A tyrosine set between a proline and a glutamate in a surface loop is the landmark of this site on the target, a periplasmic divalent cation tolerance protein from Pseudomonadota. The binder is a 117-residue nanobody. Nothing here is measured: structures and effects on binding alike come from a predictive model.

Target sequence: MSELPQSLVLCTCPDQETARKLADQLVAERLAACVNIVPGLESVYEWQGKVERDAEVLLIIKTREDHYARVEKTIQQHHPYELPEILRVSLDGGLQDYLQWIDNALE

Starting nanobody: QLQLVESGGGLVQAGGSMRLSCAASGSISGKLMGWHRQAPGKQRELVAAIRREWILYDDSVKGRFTISRDNTKNTVYLQMNSLKVEDTAVYYCARLPDRRSFGDEYWGQGTQVTVSS

Co-folded model of the target and the binder:
Amino acid sequence: MSELPQSLVLCTCPDQETARKLADQLVAERLAACVNIVPGLESVYEWQGKVERDAEVLLIIKTREDHYARVEKTIQQHHPYELPEILRVSLDGGLQDYLQWIDNALE
Amino acid sequence: QLQLVESGGGLVQAGGSMRLSCAASGSISGKLMGWHRQAPGKQRELVAAIRREWILYDDSVKGRFTISRDNTKNTVYLQMNSLKVEDTAVYYCARLPDRRSFGDEYWGQGTQVTVSS
Repeated sequence: MSELPQSLVLCTCPDQETARKLADQLVAERLAACVNIVPGLESVYEWQGKVERDAEVLLIIKTREDHYARVEKTIQQHHPYELPEILRVSLDGGLQDYLQWIDNALE
Repeated sequence: QLQLVESGGGLVQAGGSMRLSCAASGSISGKLMGWHRQAPGKQRELVAAIRREWILYDDSVKGRFTISRDNTKNTVYLQMNSLKVEDTAVYYCARLPDRRSFGDEYWGQGTQVTVSS
């Protein structure tokens, strides 16, 4: 079982405006072929002994493994959180023409 | 403990300009910093916030106010142009961490800005 050179990066943002600006930046810099901006996210977590709930926006970033470090750095530069959620997800399959499209967009 | 001290407030005529400064007692590099204001009888409201390349403005000040920072001086600035009487308020500098980080929230004492017609 081998991992594909293409990958996803998941990132959450506090609002739609932040999500849109970050998505635009990643595509403009050719660090992502596509970014899905998914509204309607509710984040639940413990903070200072209390369960907190925040409305957030999810980014699903289509990229490559060899672009990850630059994706991470760009998110950190353009994100309001000091500890932003940035998670890389390896792919073990996909539609070949779509995977090729990702490669072409990032060349 | 981070201490924040605002300066630069005062009396200004409508249409004028003023620059507020916020000196921090420690590093502000990589931290979310902001300016809030509180007019008499109103709730404190966010004016502008900055972290690295991320900047947010309240709609009421877009195009008139500019937030900036100098990490080597541990200072945050608010350049206020085209001031209006409704900009009259006490302006507070703040460090505004997200809730999933270890950072604490800190506020300055405030500086009065009064815009006369």

Numbering is sequential along each chain, with no antibody scheme applied. The landmark is target Y81, in the loop from H79 to L83. At the start, the binder's CDR2 meets the beginning of that loop and the helix before it, CDR1 meets target E82, and CDR3 reaches from the loop to the neighbouring strands. All mutations are in the binder, and each variant is compared with the parent sequence, the best design up to that point.

## Variant 1: K31H/R100Y

K31 in CDR1 rests against target E82, while R100 in CDR3 forms salt bridges with target E56 and E85 and lies against Y81. The variant is much less likely to bind, by the model, which finds no reliable placement for it. Removing positive charge beside these glutamates is a plausible cause, though the two mutations cannot be separated.

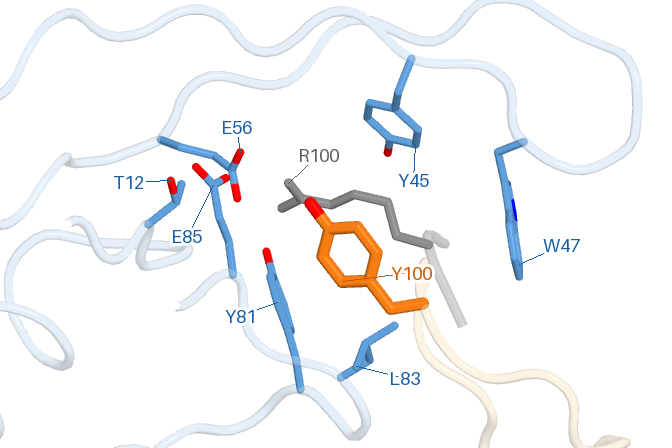
Binder R100Y near target Y45, E56, Y81 and E85, with the old side chain gray, the new one orange and target residues blue. Only one of the repeated predictions is pictured each time, with dashes for its possible hydrogen bonds; the discussion ignores those that don't recur across predictions.

## Variant 2: W54L

W54 in CDR2 hydrogen-bonds to target T18 and covers T18, H78, H79 and P80. With leucine, the nanobody is predicted to bind far more weakly, and its position becomes uncertain. Leucine is hydrophobic too, but it has no hydrogen-bond donor and is probably too small to span this patch.

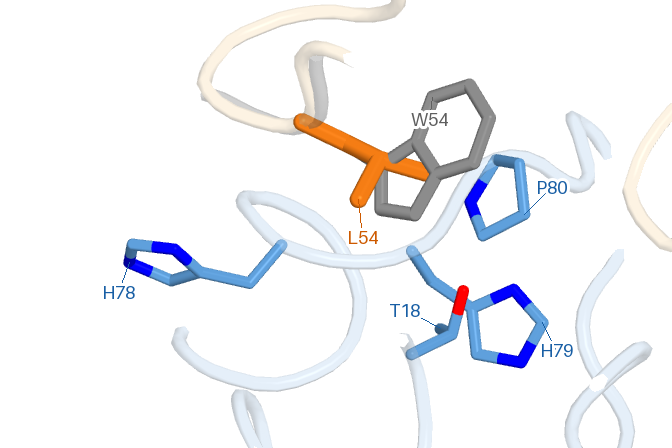
Binder W54L, overlaid on the parent's pose, with target T18, H78, H79 and P80.

## Variant 3: R52N

R52 in CDR2 leans on target Q77, near the end of a helix. Asparagine is predicted to be beneficial, and R52N joins the parent sequence. N52 keeps the contact and adds a hydrogen bond to the backbone of target Q76. Its short amide seems to suit a main chain lying this close.

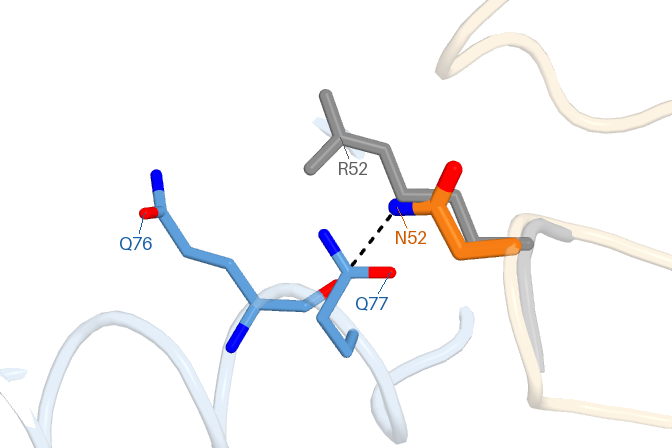
Binder R52N beside target Q76 and Q77.

## Variant 4: R51Y/N52Q

R51 in CDR2 hydrogen-bonds to the target backbone at Q76, H79 and Y81 and lies along P80, Y81 and E82. Its neighbour N52 engages target Q76 and Q77. Replacing both is predicted to be strongly deleterious, leaving no well-defined complex. Tyrosine cannot reproduce arginine's fan of donors, and glutamine may be too long for the bond asparagine makes; either could contribute.

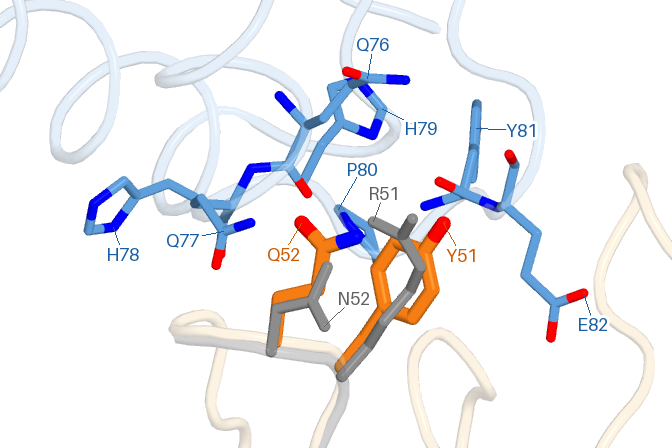
Binder R51Y/N52Q, overlaid on the parent's pose, along target Q76 to E82.

## Variant 5: G30P/L32D

In CDR1, G30 grazes target E82, and the backbone of L32 hydrogen-bonds to the same glutamate. By the model, this variant is far less likely to bind. There is no dependable structure to inspect, but proline may distort CDR1, and aspartate would bring negative charge close to target E82.

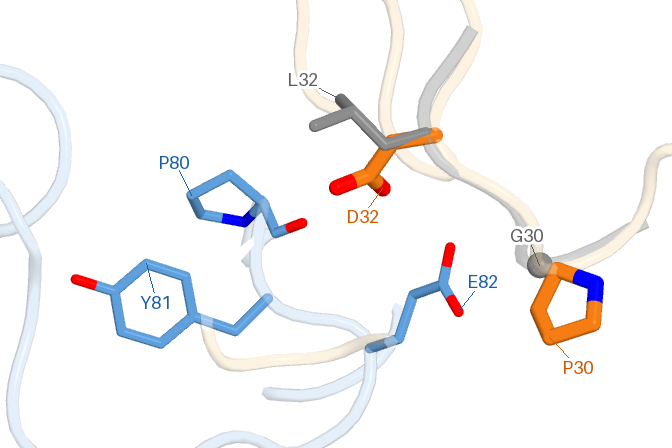
Binder G30P/L32D, overlaid on the parent's pose, with target P80, Y81 and E82.

## Variant 6: G30N/R51I

G30 has only a glancing contact with target E82, whereas R51 bonds to the target backbone at Q76, H79 and Y81. The pair is predicted to be about neutral, and the parent sequence stays.

I51 lies against target P80 and E82 without the arginine's hydrogen bonds, and binder W54 loses its bond to target T18. Meanwhile N30 bonds to the backbone of target E82, and binder L32 settles against that residue. Gains in CDR1 may offset losses in CDR2.

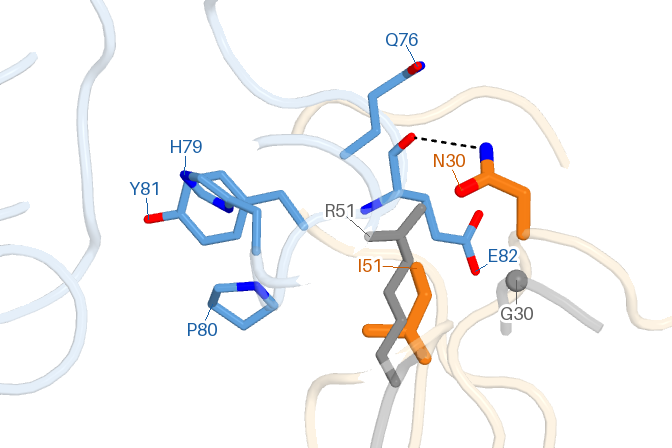
Binder G30N/R51I with target Q76 and H79 to E82.

## Variant 7: L32T/R99G

L32 bonds through its backbone to target E82, and R99 in CDR3 now rests on target D54. The variant is predicted to bind much more weakly, with no settled orientation. Threonine could in principle keep a backbone bond, so the contacts offer no simple explanation. Altered CDR1 packing or a looser CDR3 might be responsible.

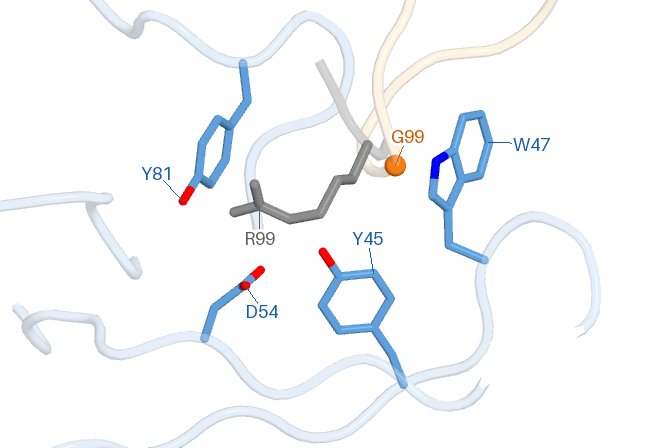
Binder R99G with target Y45, W47, D54 and Y81.

## Variant 8: E53G

E53 in CDR2 shares a main-chain hydrogen bond with target Q77 and lies against Q77 and H78. Glycine is predicted to be deleterious. The hydrogen bond survives, but the packing goes, as does the contact of binder R99 with target D54. The glutamate probably supplies useful surface against the helix and keeps CDR2 less flexible than glycine does.

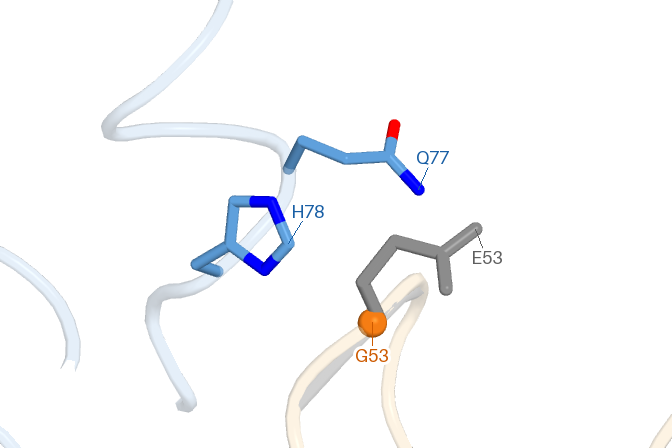
Binder E53G beside target Q77 and H78.

## Variant 9: R51S/D98L

R51 holds the target backbone where helix turns into loop, and D98 in CDR3 touches target Y81. Together the mutations make binding far less likely, by the model, and no trustworthy arrangement emerges. Serine seems too short to supply either the bonds or the packing of arginine, although a cost from D98L cannot be excluded.

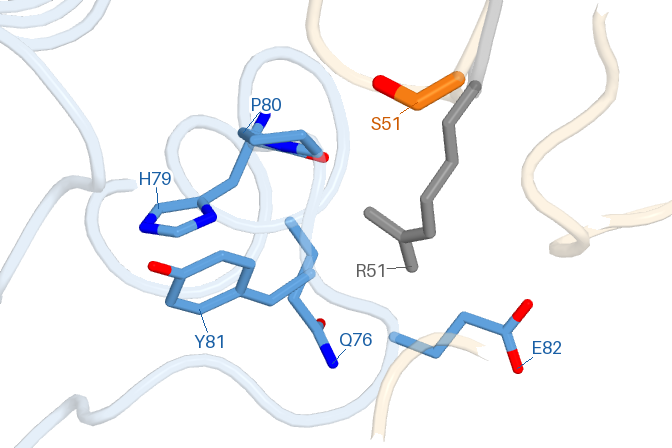
Binder R51S, overlaid on the parent's pose, with target Q76 and H79 to E82.

## Variant 10: R99G/R100H

These CDR3 arginines face acidic strand residues: R99 touches target D54, and R100 forms a salt bridge with target E56. The variant is predicted to bind more weakly. G99 only brushes the target, while H100 lies against target Y45 and Y81 and hydrogen-bonds to E56. The ring contacts apparently do not repay the lost charge and reach.

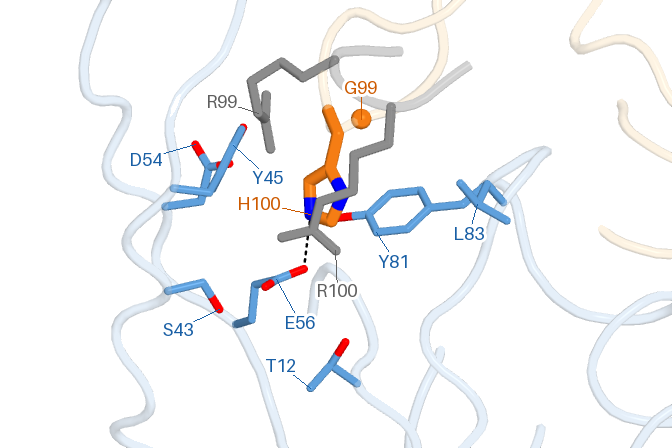
Binder R99G/R100H with target Y45, D54, E56 and Y81.

## Variant 11: N52H/R95K

N52 bonds to the backbone of target Q76, and R95 in CDR3 forms a salt bridge with target E82. The predicted effect is strongly deleterious, and the model cannot place the nanobody with confidence. Keeping the charge is not enough in this pair. Lysine may miss arginine's geometry, or histidine may fit poorly against the helix.

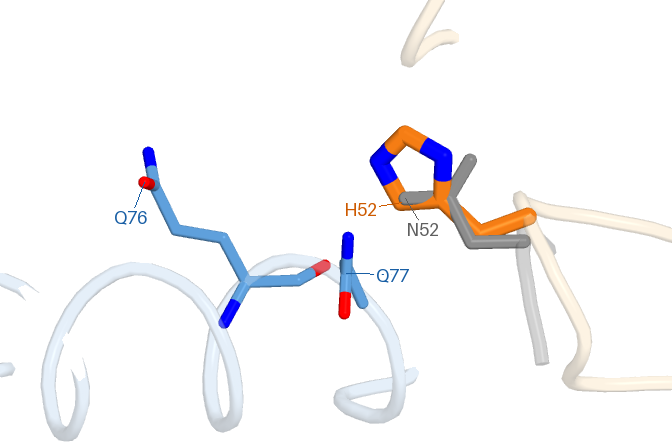
Binder N52H beside target Q76 and Q77.

## Variant 12: R51Y/I55W

R51 bonds to the target backbone at Q76, H79 and Y81, while I55, also in CDR2, just reaches target K21. Binding is predicted to be far weaker, with no clear docking geometry. Both variants containing R51Y fare alike, which suggests that the ring fits badly, but neither tests it alone.

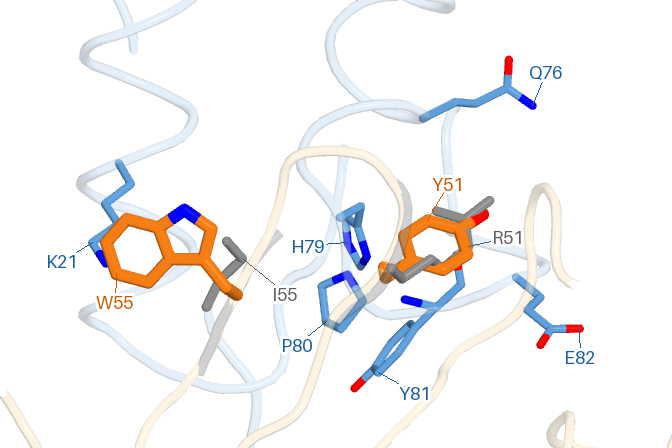
Binder R51Y/I55W, overlaid on the parent's pose, with target K21, Q76 and H79 to E82.

## Variant 13: W54D

W54 spreads over target H78, H79 and P80 and bonds to T18. With aspartate, the nanobody is much less likely to bind, by the model, and the interface is left unresolved. Since a smaller hydrophobic residue and a smaller charged one both carry a large penalty, the broad indole ring and its donor are probably what this patch favors.

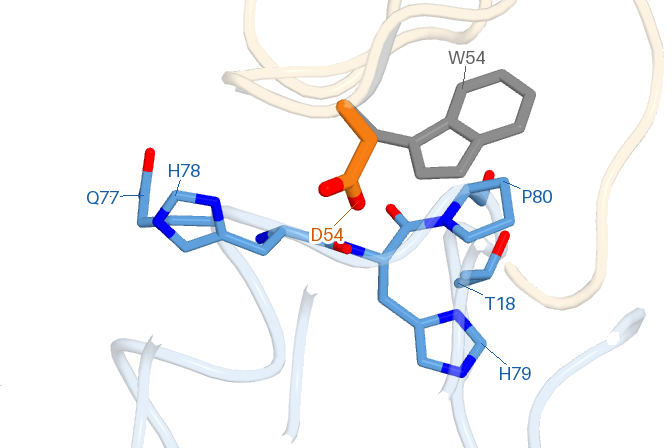
Binder W54D, overlaid on the parent's pose, with target T18 and Q77 to P80.

## Variant 14: R95S/R99Y

R95 pairs with target E82, and R99 lies against target D54. The combination is predicted to be deleterious. Y99 nestles among target Y45, W47 and Y81 and hydrogen-bonds to E56 and Y81. However, S95 makes no lasting contact, and binder L32 loses its backbone bond to target E82. A looser hold on that glutamate may outweigh the added aromatic packing.

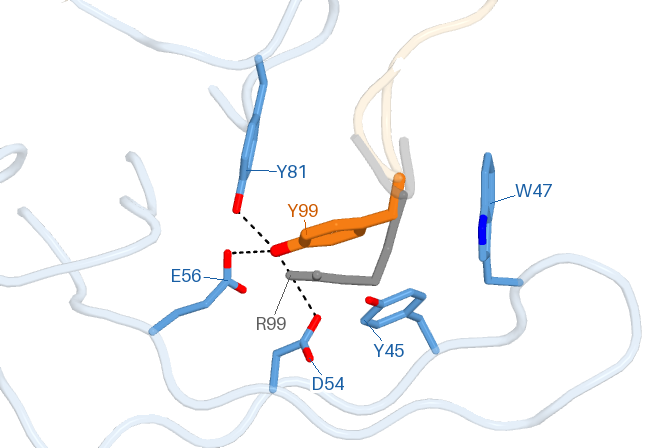
Binder R99Y with target Y45, W47, D54, E56 and Y81.

## Variant 15: R51Q

Here R51, with its bonds to the target backbone at Q76, H79 and Y81, changes alone. The variant is predicted to bind far more weakly and has no convincing bound structure. Glutamine is shorter and uncharged, so it probably cannot bridge the same carbonyls. Variant 6 may have escaped this penalty through isoleucine's hydrophobic packing, the accompanying G30N, or both.

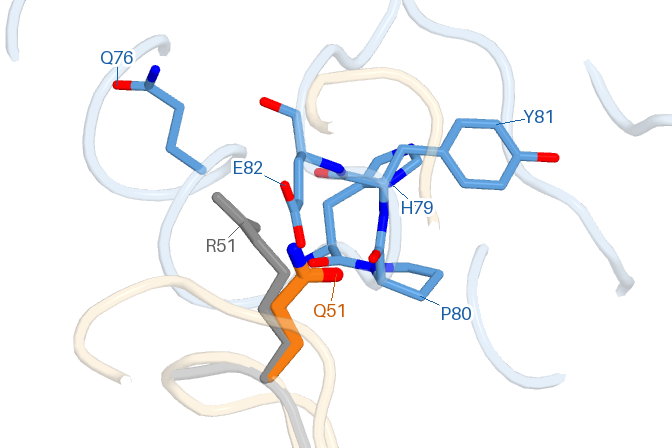
Binder R51Q, overlaid on the parent's pose, with target Q76 and H79 to E82.

## Variant 16: D98I/F102L

In CDR3, D98 touches target Y81 and F102 touches target L83. This variant is predicted to bind more tightly and becomes the parent sequence. I98 covers target P80 as well as Y81, and L102 stays on target L83. Binder R99 also gains a salt bridge to target E56 and a hydrogen bond to Y81. A hydrophobic side chain plausibly suits the proline and tyrosine rings better than a carboxylate, though neither mutation is isolated.

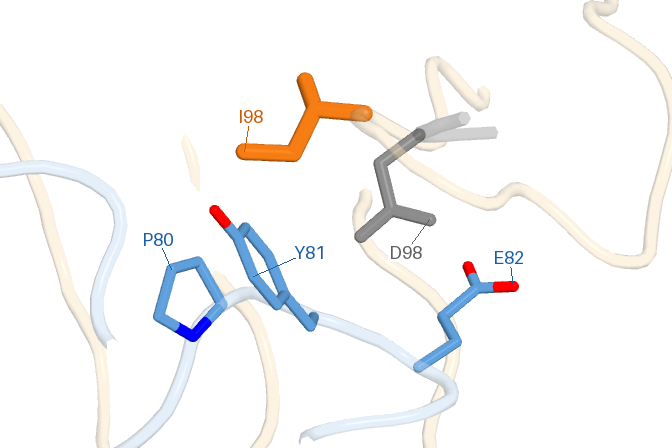
Binder D98I with target P80, Y81 and E82.

## Variant 17: L56K/L102F

L56 in CDR2 has no persistent contact with the target, and L102, which reverts here to phenylalanine, rests on target L83. The variant is more likely to bind, by the model, and both mutations enter the parent sequence.

F102 contacts target W47 and L83 and bonds through its backbone to E82, while K56 only skims target D15. Framework K62 of the binder gains a salt bridge to target E17, and binder R100 gains packing against target Y81 and a main-chain bond with E82. Target E82 loses its bond to binder L32 and its packing with binder R51. Lysine may complement the nearby acidic surface, and phenylalanine may seat CDR3 better, but their shares are unknown.

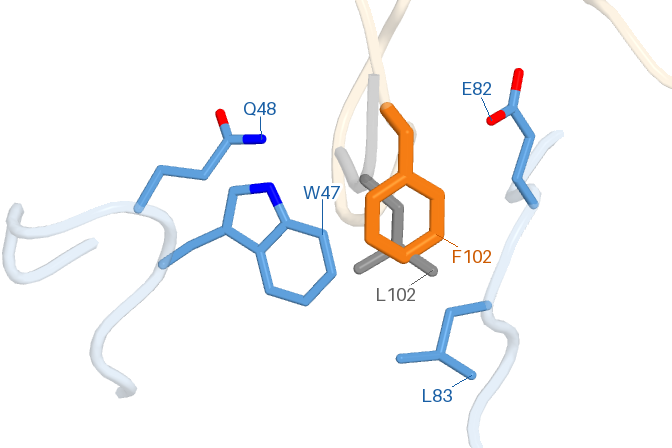
Binder L102F with target W47, Q48, E82 and L83.

## Variant 19 precursor

## Variant 18: R51M/R95Y

R51 still bonds to the target backbone at Q76, H79 and Y81, and R95 still pairs with target E82. Replacing both is predicted to be highly deleterious, and the model settles on no credible complex. Methionine cannot donate those hydrogen bonds and tyrosine cannot form the salt bridge, so both losses may count.

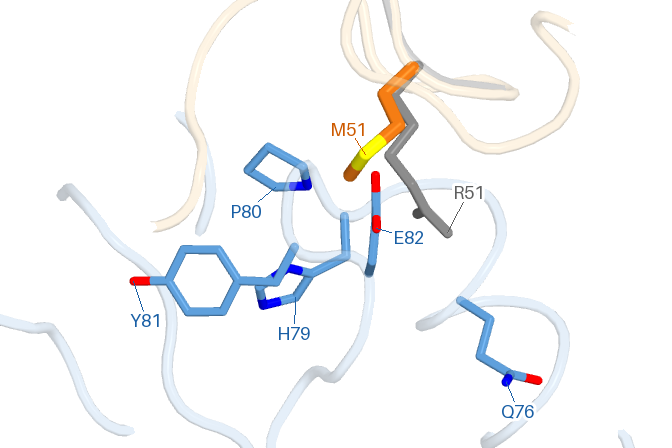
Binder R51M, overlaid on the parent's pose, with target Q76 and H79 to E82.

## Variant 19: I55L/S101F

I55 lightly brushes target K21, while S101 in CDR3 makes a backbone hydrogen bond to target W47 and sits against E82. The variant is predicted to bind more weakly and is not kept.

L55 has no stable contact, and F101 lies on target W47 without the hydrogen bond. Binder K31, L32 and R51 regain contacts with target E82, but binder K62 loses its salt bridge to target E17, and binder R99 lets go of target P14 and A55. The bulky ring may shift the nanobody, though I55L could also contribute.

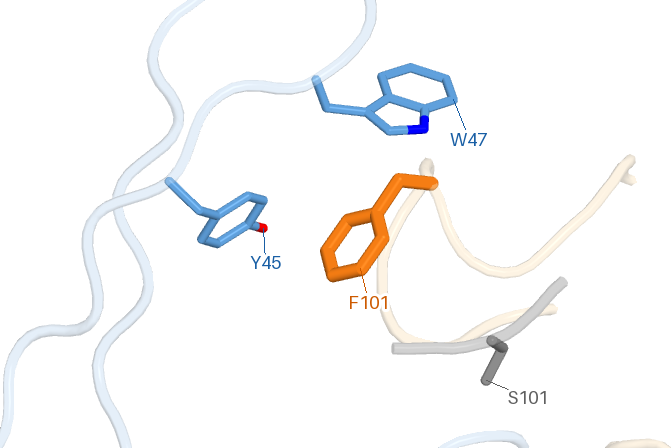
Binder S101F with target Y45 and W47, the parent overlaid on the variant's pose.

## The resulting design

The best design of the series is variant 17, which differs from the start by R52N/L56K/D98I. It is predicted to bind far more tightly than the starting nanobody, and its interface is modelled with confidence.

Final sequence: QLQLVESGGGLVQAGGSMRLSCAASGSISGKLMGWHRQAPGKQRELVAAIRNEWIKYDDSVKGRFTISRDNTKNTVYLQMNSLKVEDTAVYYCARLPIRRSFGDEYWGQGTQVTVSS

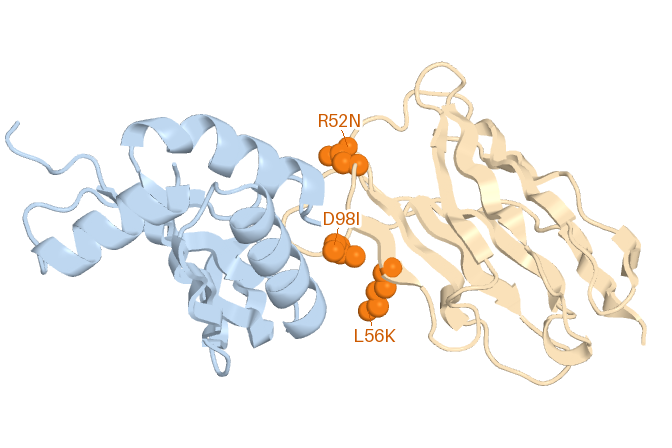
The whole final complex, with the target pale blue, the binder pale orange and the side chains that differ from the start as orange spheres.

## What this target wants

The predictions favor a binder that holds the target's H79 to L83 loop with both CDR2 and CDR3. In CDR2, that means arginine at 51 to bond to the target backbone, a short amide at 52 for target Q76, a side chain at 53 that covers target Q77 and H78, and tryptophan at 54 between target T18 and P80.

In CDR3, they favor arginine at 95 for target E82 and arginines at 99 and 100 near target E56. The best design also has hydrophobic I98 over target P80 and Y81, small S101, and aromatic F102 against target W47 and L83, with binder lysines 56 and 62 near target D15 and E17. These preferences are less certain, because they rest on paired mutations or on contacts alone.

The predictions most clearly disfavor shrinking binder W54, putting glycine at 53, and replacing binder R51, whose loss is tolerated only as G30N/R51I. Trading away the CDR3 arginines also looks unfavorable, even where a ring in their place adds contacts.